# Mutating a nanobody against a bacteriocin immunity protein

The target is a bacteriocin immunity protein from Bacillota, possibly a single domain of it.

Target sequence: MEKDKEQLFYDALCEIADHVGDSLEKPISLSLLCLTHGISNDQKGKLFIGFNQVLNNNSYDDLVLEQFIEKAHKIAPQTTEFDKKVFVAFIKAFSINLIPELYPFSQTL

Starting nanobody, numbered sequentially along the chain: QLQLVESGGGLVQAGGSMRLSCAASRNIYRLDVGWHRQAPGKQRELVAKIVGRFIYYADSVKGRFTISRDNTKNTVYLQMNSLKVEDTAVYYCAAYSFSLKKWYWGQGTQVTVSS

The predicted pose of the binder on its target:
Amino acid sequence: MEKDKEQLFYDALCEIADHVGDSLEKPISLSLLCLTHGISNDQKGKLFIGFNQVLNNNSYDDLVLEQFIEKAHKIAPQTTEFDKKVFVAFIKAFSINLIPELYPFSQTL
Amino acid sequence: QLQLVESGGGLVQAGGSMRLSCAASRNIYRLDVGWHRQAPGKQRELVAKIVGRFIYYADSVKGRFTISRDNTKNTVYLQMNSLKVEDTAVYYCAAYSFSLKKWYWGQGTQVTVSS
Repeated sequence: MEKDKEQLFYDALCEIADHVGDSLEKPISLSLLCLTHGISNDQKGKLFIGFNQVLNNNSYDDLVLEQFIEKAHKIAPQTTEFDKKVFVAFIKAFSINLIPELYPFSQTL
Repeated sequence: QLQLVESGGGLVQAGGSMRLSCAASRNIYRLDVGWHRQAPGKQRELVAKIVGRFIYYADSVKGRFTISRDNTKNTVYLQMNSLKVEDTAVYYCAAYSFSLKKWYWGQGTQVTVSS
């Protein structure tokens, strides 16, 4: 029952995501991206803090993707296995769901 | 249209405490809401913010400042403890609407920490 209901929830989320056009190229749901790539809810919260630190400690003109990658590797070591396209999708998803300050930078990627 | 009004600023001695309030003209439940500050001759910097259940603090205030939200009063608070002279600044309340993709700013309130 519980596992069957959990599978229905996951299937429903994926069906809705497909209809709204959620993809690596146009990521919409940060939480679904976390689920599909093994990022825990605790790690998501730590990435929120860490990415805000990168933004708050650097001027916009000095931002480079490697700063965010380095931060992510420390918080969630499994991100060392991400290719660039997956990591960029995470940055874009964070920018439209939790970190609006990240949005201008995400558009350069 | 969202309006933000800060209050609670003033003069305080180093080591003291102060609470800032930000009253919003409408519901702020689904907004990114936070506090920024600007000291004379310095760039405006993010101090703390709440986005849903997520809270961020700048390293310079972590452990000393606490942000909180009362959705029934459409109000965000910044409790500032163990104040230092370097906390002297104009403090601005800011909110971002993800649906409108728009920032809203208050007029600011002065906080002065004397030694």

All structures here are computer models, and the effects on binding are predicted from them, not measured.

## I55Y+F98V

The starting nanobody is the first template. How does it respond to I55Y in CDR2 with F98V in CDR3?

Prediction: The mutant is less likely to bind, by the model, and is dropped. Binder Phe98 rests against target Ile96, Asn97, Leu98 and Pro100, whereas valine only grazes the first two. Binder Asp32 also loses contact with Pro100. Position 55 is peripheral with either side chain, so the missing ring at 98 is the likelier cause, though neither mutation is tested alone.

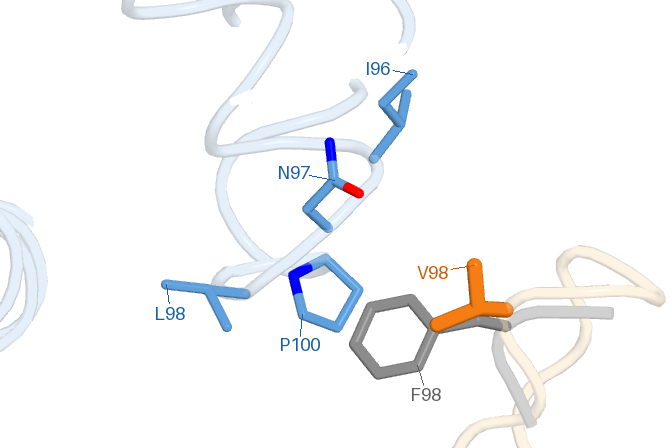
F98V beside target Ile96, Asn97, Leu98 and Pro100, with the old side chain gray, the new one orange and target residues blue. Throughout, dashed lines are the polar contacts of just the one model drawn; the text follows the consensus of the predictions, so the two can differ.

## Y56Q+F98L

What happens with glutamine at CDR2 position 56 and leucine at 98?

Prediction: A large predicted loss leaves the template unchanged. Binder Tyr56 lies along a target helix, against Phe48, Ile49, Asn52, Gln53 and Asn56. The mutant cannot be placed reliably, so its contacts are unknown, but removing both rings plausibly weakens two patches at once.

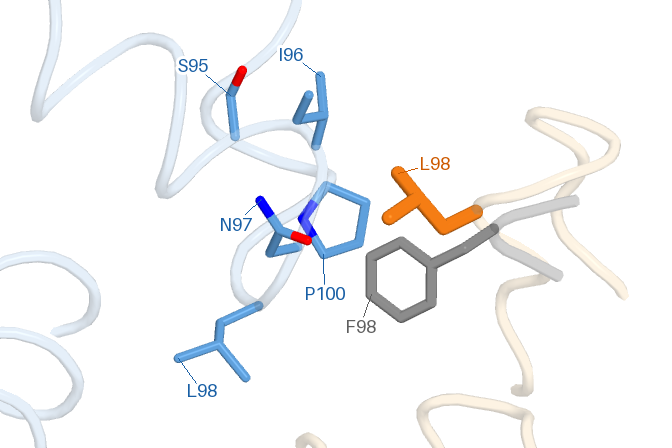
F98L, laid onto the template's pose, near target Ile96, Asn97, Leu98 and Pro100.

## Y56A+Y96F

How does alanine at 56 fare alongside phenylalanine at CDR3 position 96?

Prediction: This mutant is predicted to bind far worse and is set aside. No dependable binding position emerges. Binder Tyr96, which touches target Pro100, gives up only a hydroxyl, while Tyr56 gives up its whole ring, making Y56A the stronger suspect.

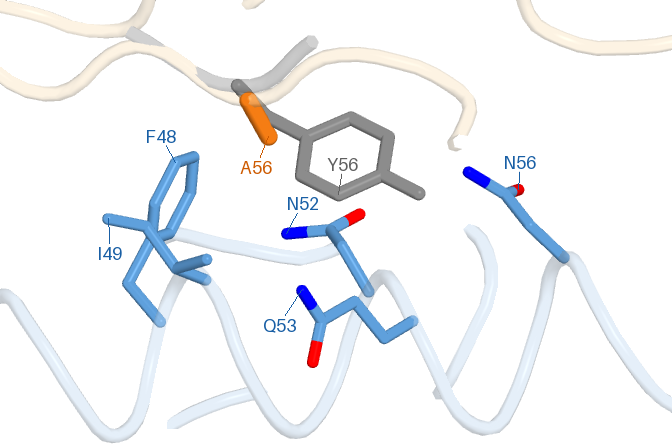
Y56A beside target Phe48, Ile49, Asn52, Gln53 and Asn56.

## Y56F

What does removing just the hydroxyl of binder Tyr56 do?

Prediction: Predicted binding is about the same, and the template keeps tyrosine. Phenylalanine covers the same target residues, although target Asn56 loses its hydrogen bonds to the hydroxyl and to the backbone of binder framework residue Leu46. The ring appears to matter more than these bonds.

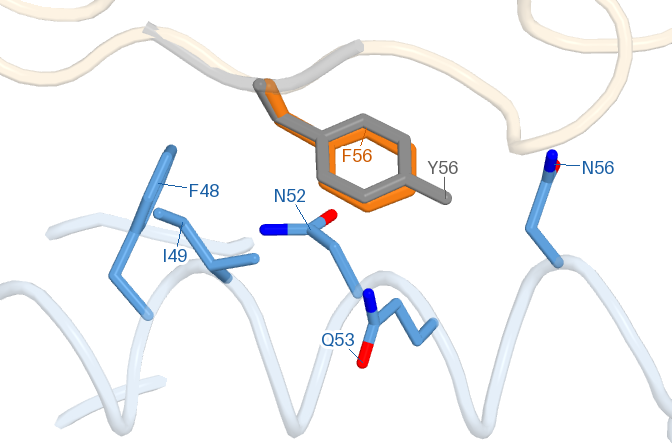
Y56F with target Phe48, Ile49, Asn52, Gln53 and Asn56.

## R53W+Y96W+F98M

What follows from tryptophans at 53 in CDR2 and 96 in CDR3, plus methionine at 98?

Prediction: By the model, binding becomes far less likely, so none is kept. In the template, Arg53 hydrogen-bonds to target Asn41, and Tyr96 and Phe98 both meet target Pro100. Bulky tryptophans may fit poorly, but without a trustworthy model of the complex the cause stays open.

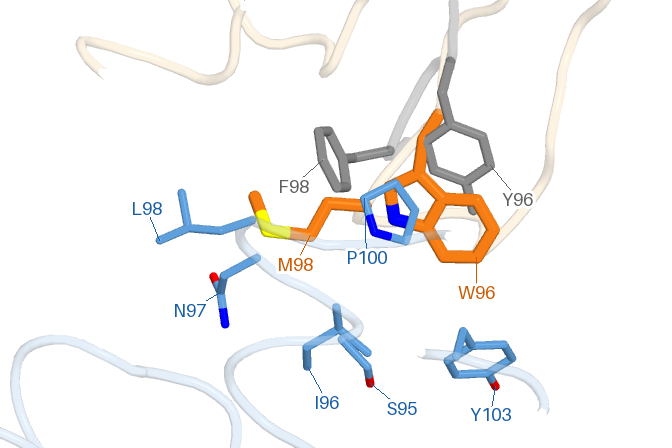
F98M and Y96W near target Ile96, Asn97, Leu98, Pro100 and Tyr103.

## F54Y+Y56F

What if CDR2 gains a hydroxyl at 54 and gives one up at 56?

Prediction: The result is a predicted gain, and the mutant becomes the template. Binder Tyr54 keeps the old ring's contacts with target Gly45, Phe48 and Leu98, and now touches and hydrogen-bonds to target Lys44. Phe56 behaves as it did alone. Since Y56F by itself is neutral, the gain probably comes from the new hydroxyl at 54.

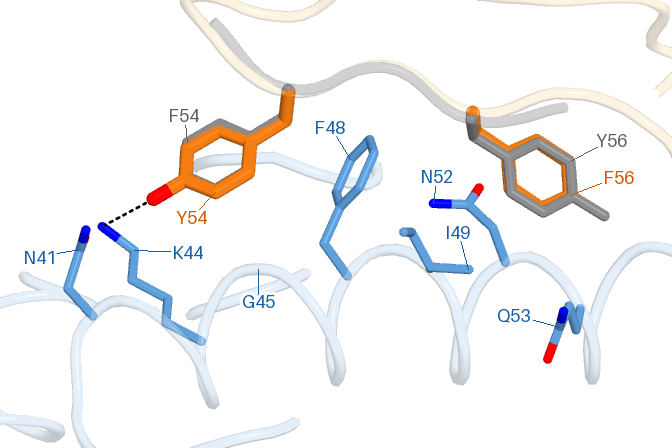
F54Y and Y56F along target Lys44, Gly45, Phe48, Ile49 and Asn52.

## D32S+K102Q

How do serine at 32 in CDR1 and glutamine at 102 in CDR3 affect binding?

Prediction: The mutant is predicted to bind better, and both mutations carry forward. Binder Asp32 sits near target Glu101, another negative charge. Serine keeps the contact with target Pro100 and presumably relieves that repulsion. Binder Lys49 stops touching target Phe48. Position 102 has no stable contact before or after, but its contribution cannot be separated.

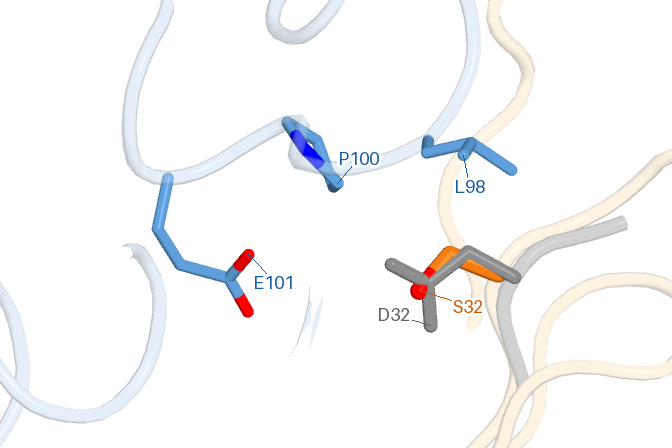
D32S near target Leu98, Pro100 and Glu101.

## L31D

What is the effect of replacing CDR1 Leu31 with aspartate?

Prediction: Binding is more likely, by the model, and Asp31 joins the template. Neither side chain touches the target consistently. Binder Lys49 now also packs against its salt-bridge partner, target Glu101, but the contacts offer no direct explanation for the gain.

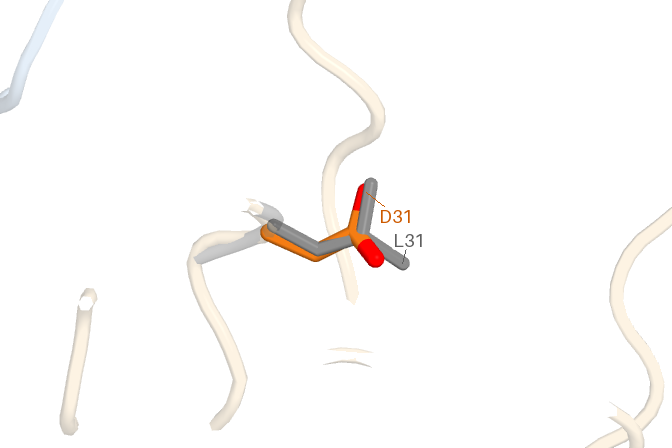
L31D, with no target residue close enough to be drawn.

## Y54F+Y96M+F98W

What comes of restoring Phe54 while placing methionine at 96 and tryptophan at 98?

Prediction: This combination is predicted to bind worse and is discarded. Phe54 cannot hydrogen-bond to target Lys44, and Trp98 merely brushes target Ile96, abandoning the patch that phenylalanine covers. Either could account for the loss. Met96 reaches target Pro100 and Glu101, and binder Lys101 meets target Tyr103, apparently without compensating.

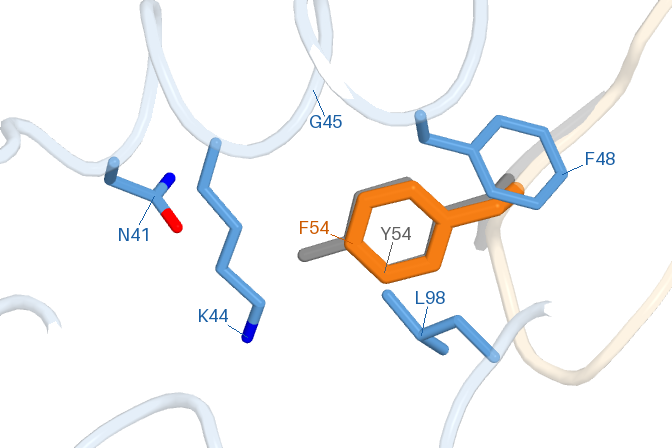
Y54F beside target Lys44, Gly45, Phe48 and Leu98.

## F56S

How does serine do in place of binder Phe56?

Prediction: The predicted loss is large, so Phe56 stays. Serine still touches target Phe48 and Asn52 but no longer reaches Ile49, Gln53 or Asn56. This single mutation isolates position 56 and suggests that the helix needs a broad side chain lying across it.

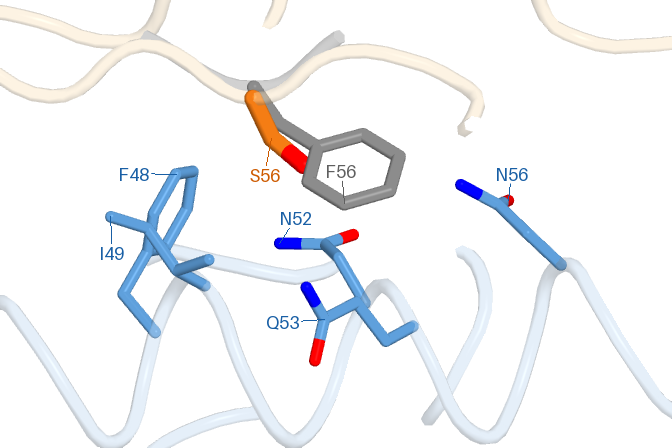
F56S beside target Phe48, Ile49, Asn52, Gln53 and Asn56.

## S32D+F56Y

What happens when positions 32 and 56 return to their starting residues?

Prediction: The model makes this mutant less likely to bind, and the template stands. Tyr56 regains its hydrogen bond to target Asn56, while Asp32 again lies near target Glu101, against which binder Lys49 no longer packs. Given the earlier tie between the two rings at 56, charge repulsion is the more plausible cause.

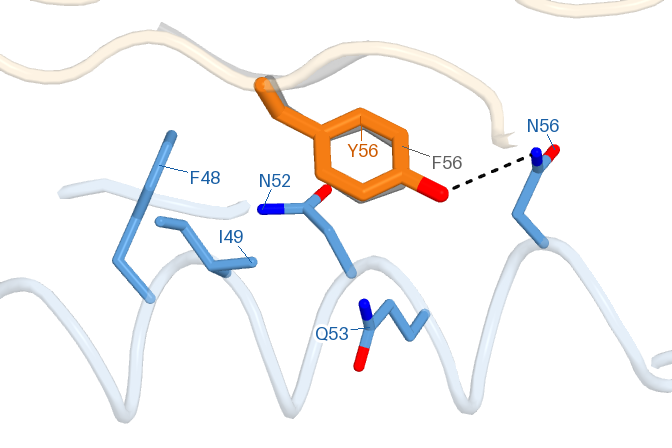
F56Y with target Phe48, Ile49, Asn52, Gln53 and Asn56.

## S32M

What does the longer, uncharged methionine do at 32?

Prediction: Predicted binding is essentially unchanged, and Ser32 remains. Methionine touches target Glu101 as well as Pro100, while binder Lys49 loses its packing against Glu101. Avoiding a negative charge here seems more important than size.

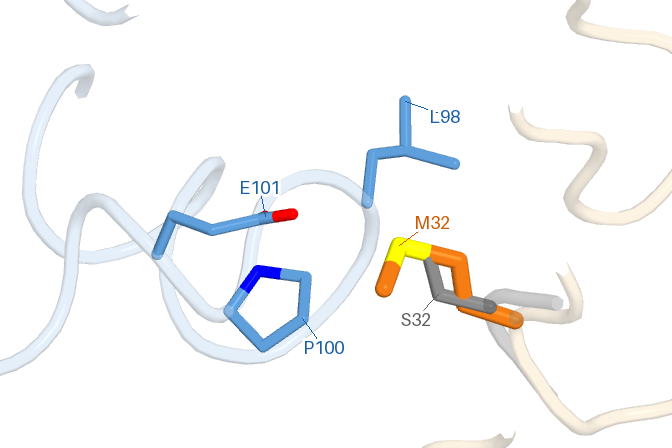
S32M near target Leu98, Pro100 and Glu101.

## V51I+R53E+S97D

How does the nanobody fare with V51I and R53E in CDR2 and S97D in CDR3?

Prediction: It is predicted to bind better, and all three enter the template. Ile51, like valine, rests on target Phe48 and Leu98. Replacing Arg53 costs a hydrogen bond to target Asn41 but removes a positive charge near target Lys44. Neither Glu53 nor Asp97 makes a lasting contact. Reduced repulsion or a snugger hydrophobic fit could explain the gain, but no mutation is isolated.

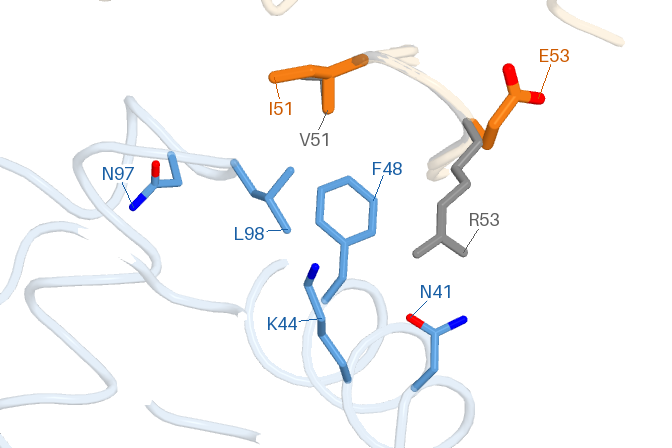
V51I and R53E with target Asn41, Lys44, Phe48 and Leu98.

## R30D+I51V+F56Y

What if CDR1 Arg30 becomes aspartate while 51 and 56 revert?

Prediction: The mutant is about as likely to bind, by the model, and is not adopted. Position 30 has no consistent contact either way, and Val51 touches the same target residues as isoleucine. Binder Tyr56 and the Leu46 backbone hydrogen-bond to target Asn56 again, with no net benefit, although opposing effects could be cancelling.

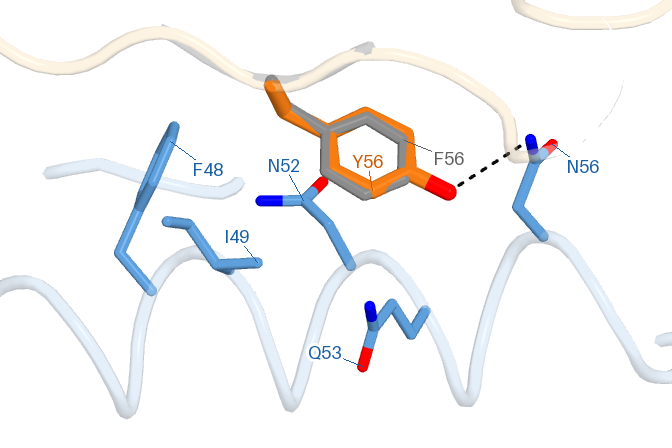
F56Y against target Phe48, Ile49, Asn52, Gln53 and Asn56.

## R30D+G52R

What does R30D do when paired with arginine at CDR2 position 52?

Prediction: The pair gives a predicted gain and is carried forward. Asp30 still makes no stable contact, and Arg52 only skims target Asn97 and Leu98, which glycine did not reliably reach. These contacts do not explain the result, and neither mutation can be credited alone.

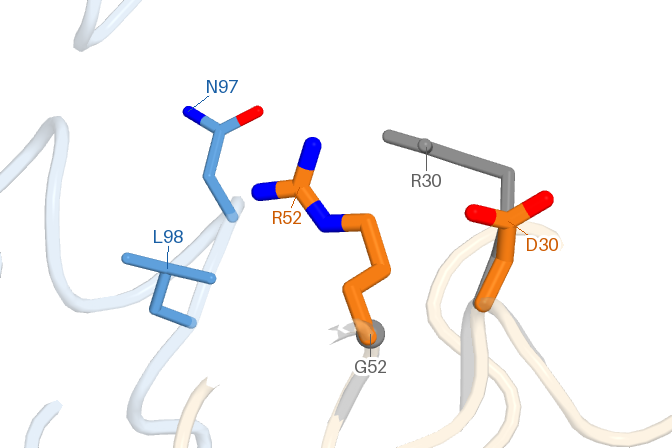
G52R and R30D, with target Asn97 and Leu98.

## I51V+Y54K+F98Y

What results from valine at 51, lysine at 54 and tyrosine at 98?

Prediction: The mutant is predicted to bind far worse, and the template is retained. Lys54 still touches target Phe48 and Leu98, but loses Gly45 and the hydrogen bond to Lys44, whose charge may repel it. Tyr98 loses contact with target Leu98, while Val51 keeps its partners. Positions 54 and 98 are both plausible causes.

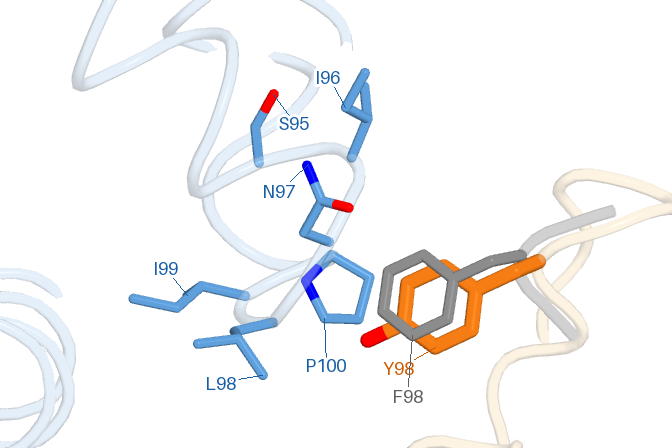
F98Y near target Ile96, Asn97, Leu98 and Pro100.

## The resulting design

The best design is the template formed by adding R30D+G52R. Relative to the start it carries R30D+L31D+D32S+V51I+G52R+R53E+F54Y+Y56F+S97D+K102Q, and it is predicted to bind far better, with a confidently modelled interface.

Final sequence: QLQLVESGGGLVQAGGSMRLSCAASRNIYDDSVGWHRQAPGKQRELVAKIIREYIFYADSVKGRFTISRDNTKNTVYLQMNSLKVEDTAVYYCAAYDFSLKQWYWGQGTQVTVSS

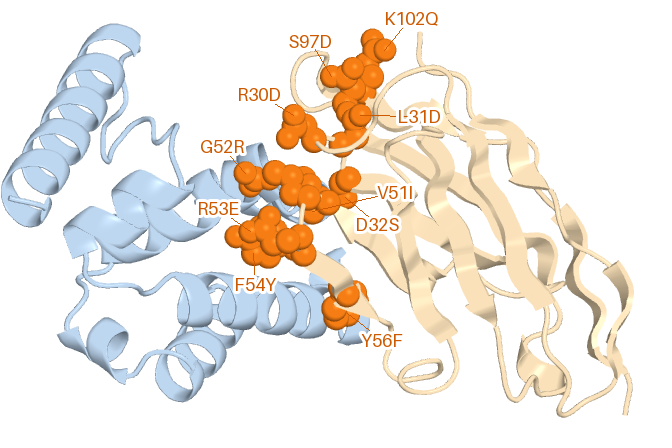
The final complex, with the target pale blue, the binder pale orange and side chains that differ from the start as orange spheres.

## What this target wants from a binder

The predictions favor aromatic rings against two target patches. On the helix running through target Lys44 to Asn56, binder position 56 does well with phenylalanine or tyrosine and poorly with serine. Position 54 favors tyrosine, probably because it adds a hydrogen bond to Lys44. Nearby, isoleucine or valine at 51 covers target Phe48 and Leu98.

Around target Pro100, the modelled interface rests on binder Tyr96, Phe98 and Trp103. Every mutant that replaces Tyr96 or Phe98 is a predicted loss, though always with other mutations present. Binder Lys49 links the patches through a hydrogen bond to target Asn52 and a salt bridge to Glu101; neither it nor Trp103 is varied.

At the edges, the predictions favor an uncharged residue at 32 and, for unclear reasons, aspartate at 31. They argue against shrinking the central rings and, more tentatively, against a negative charge beside target Glu101 or a positive one beside target Lys44.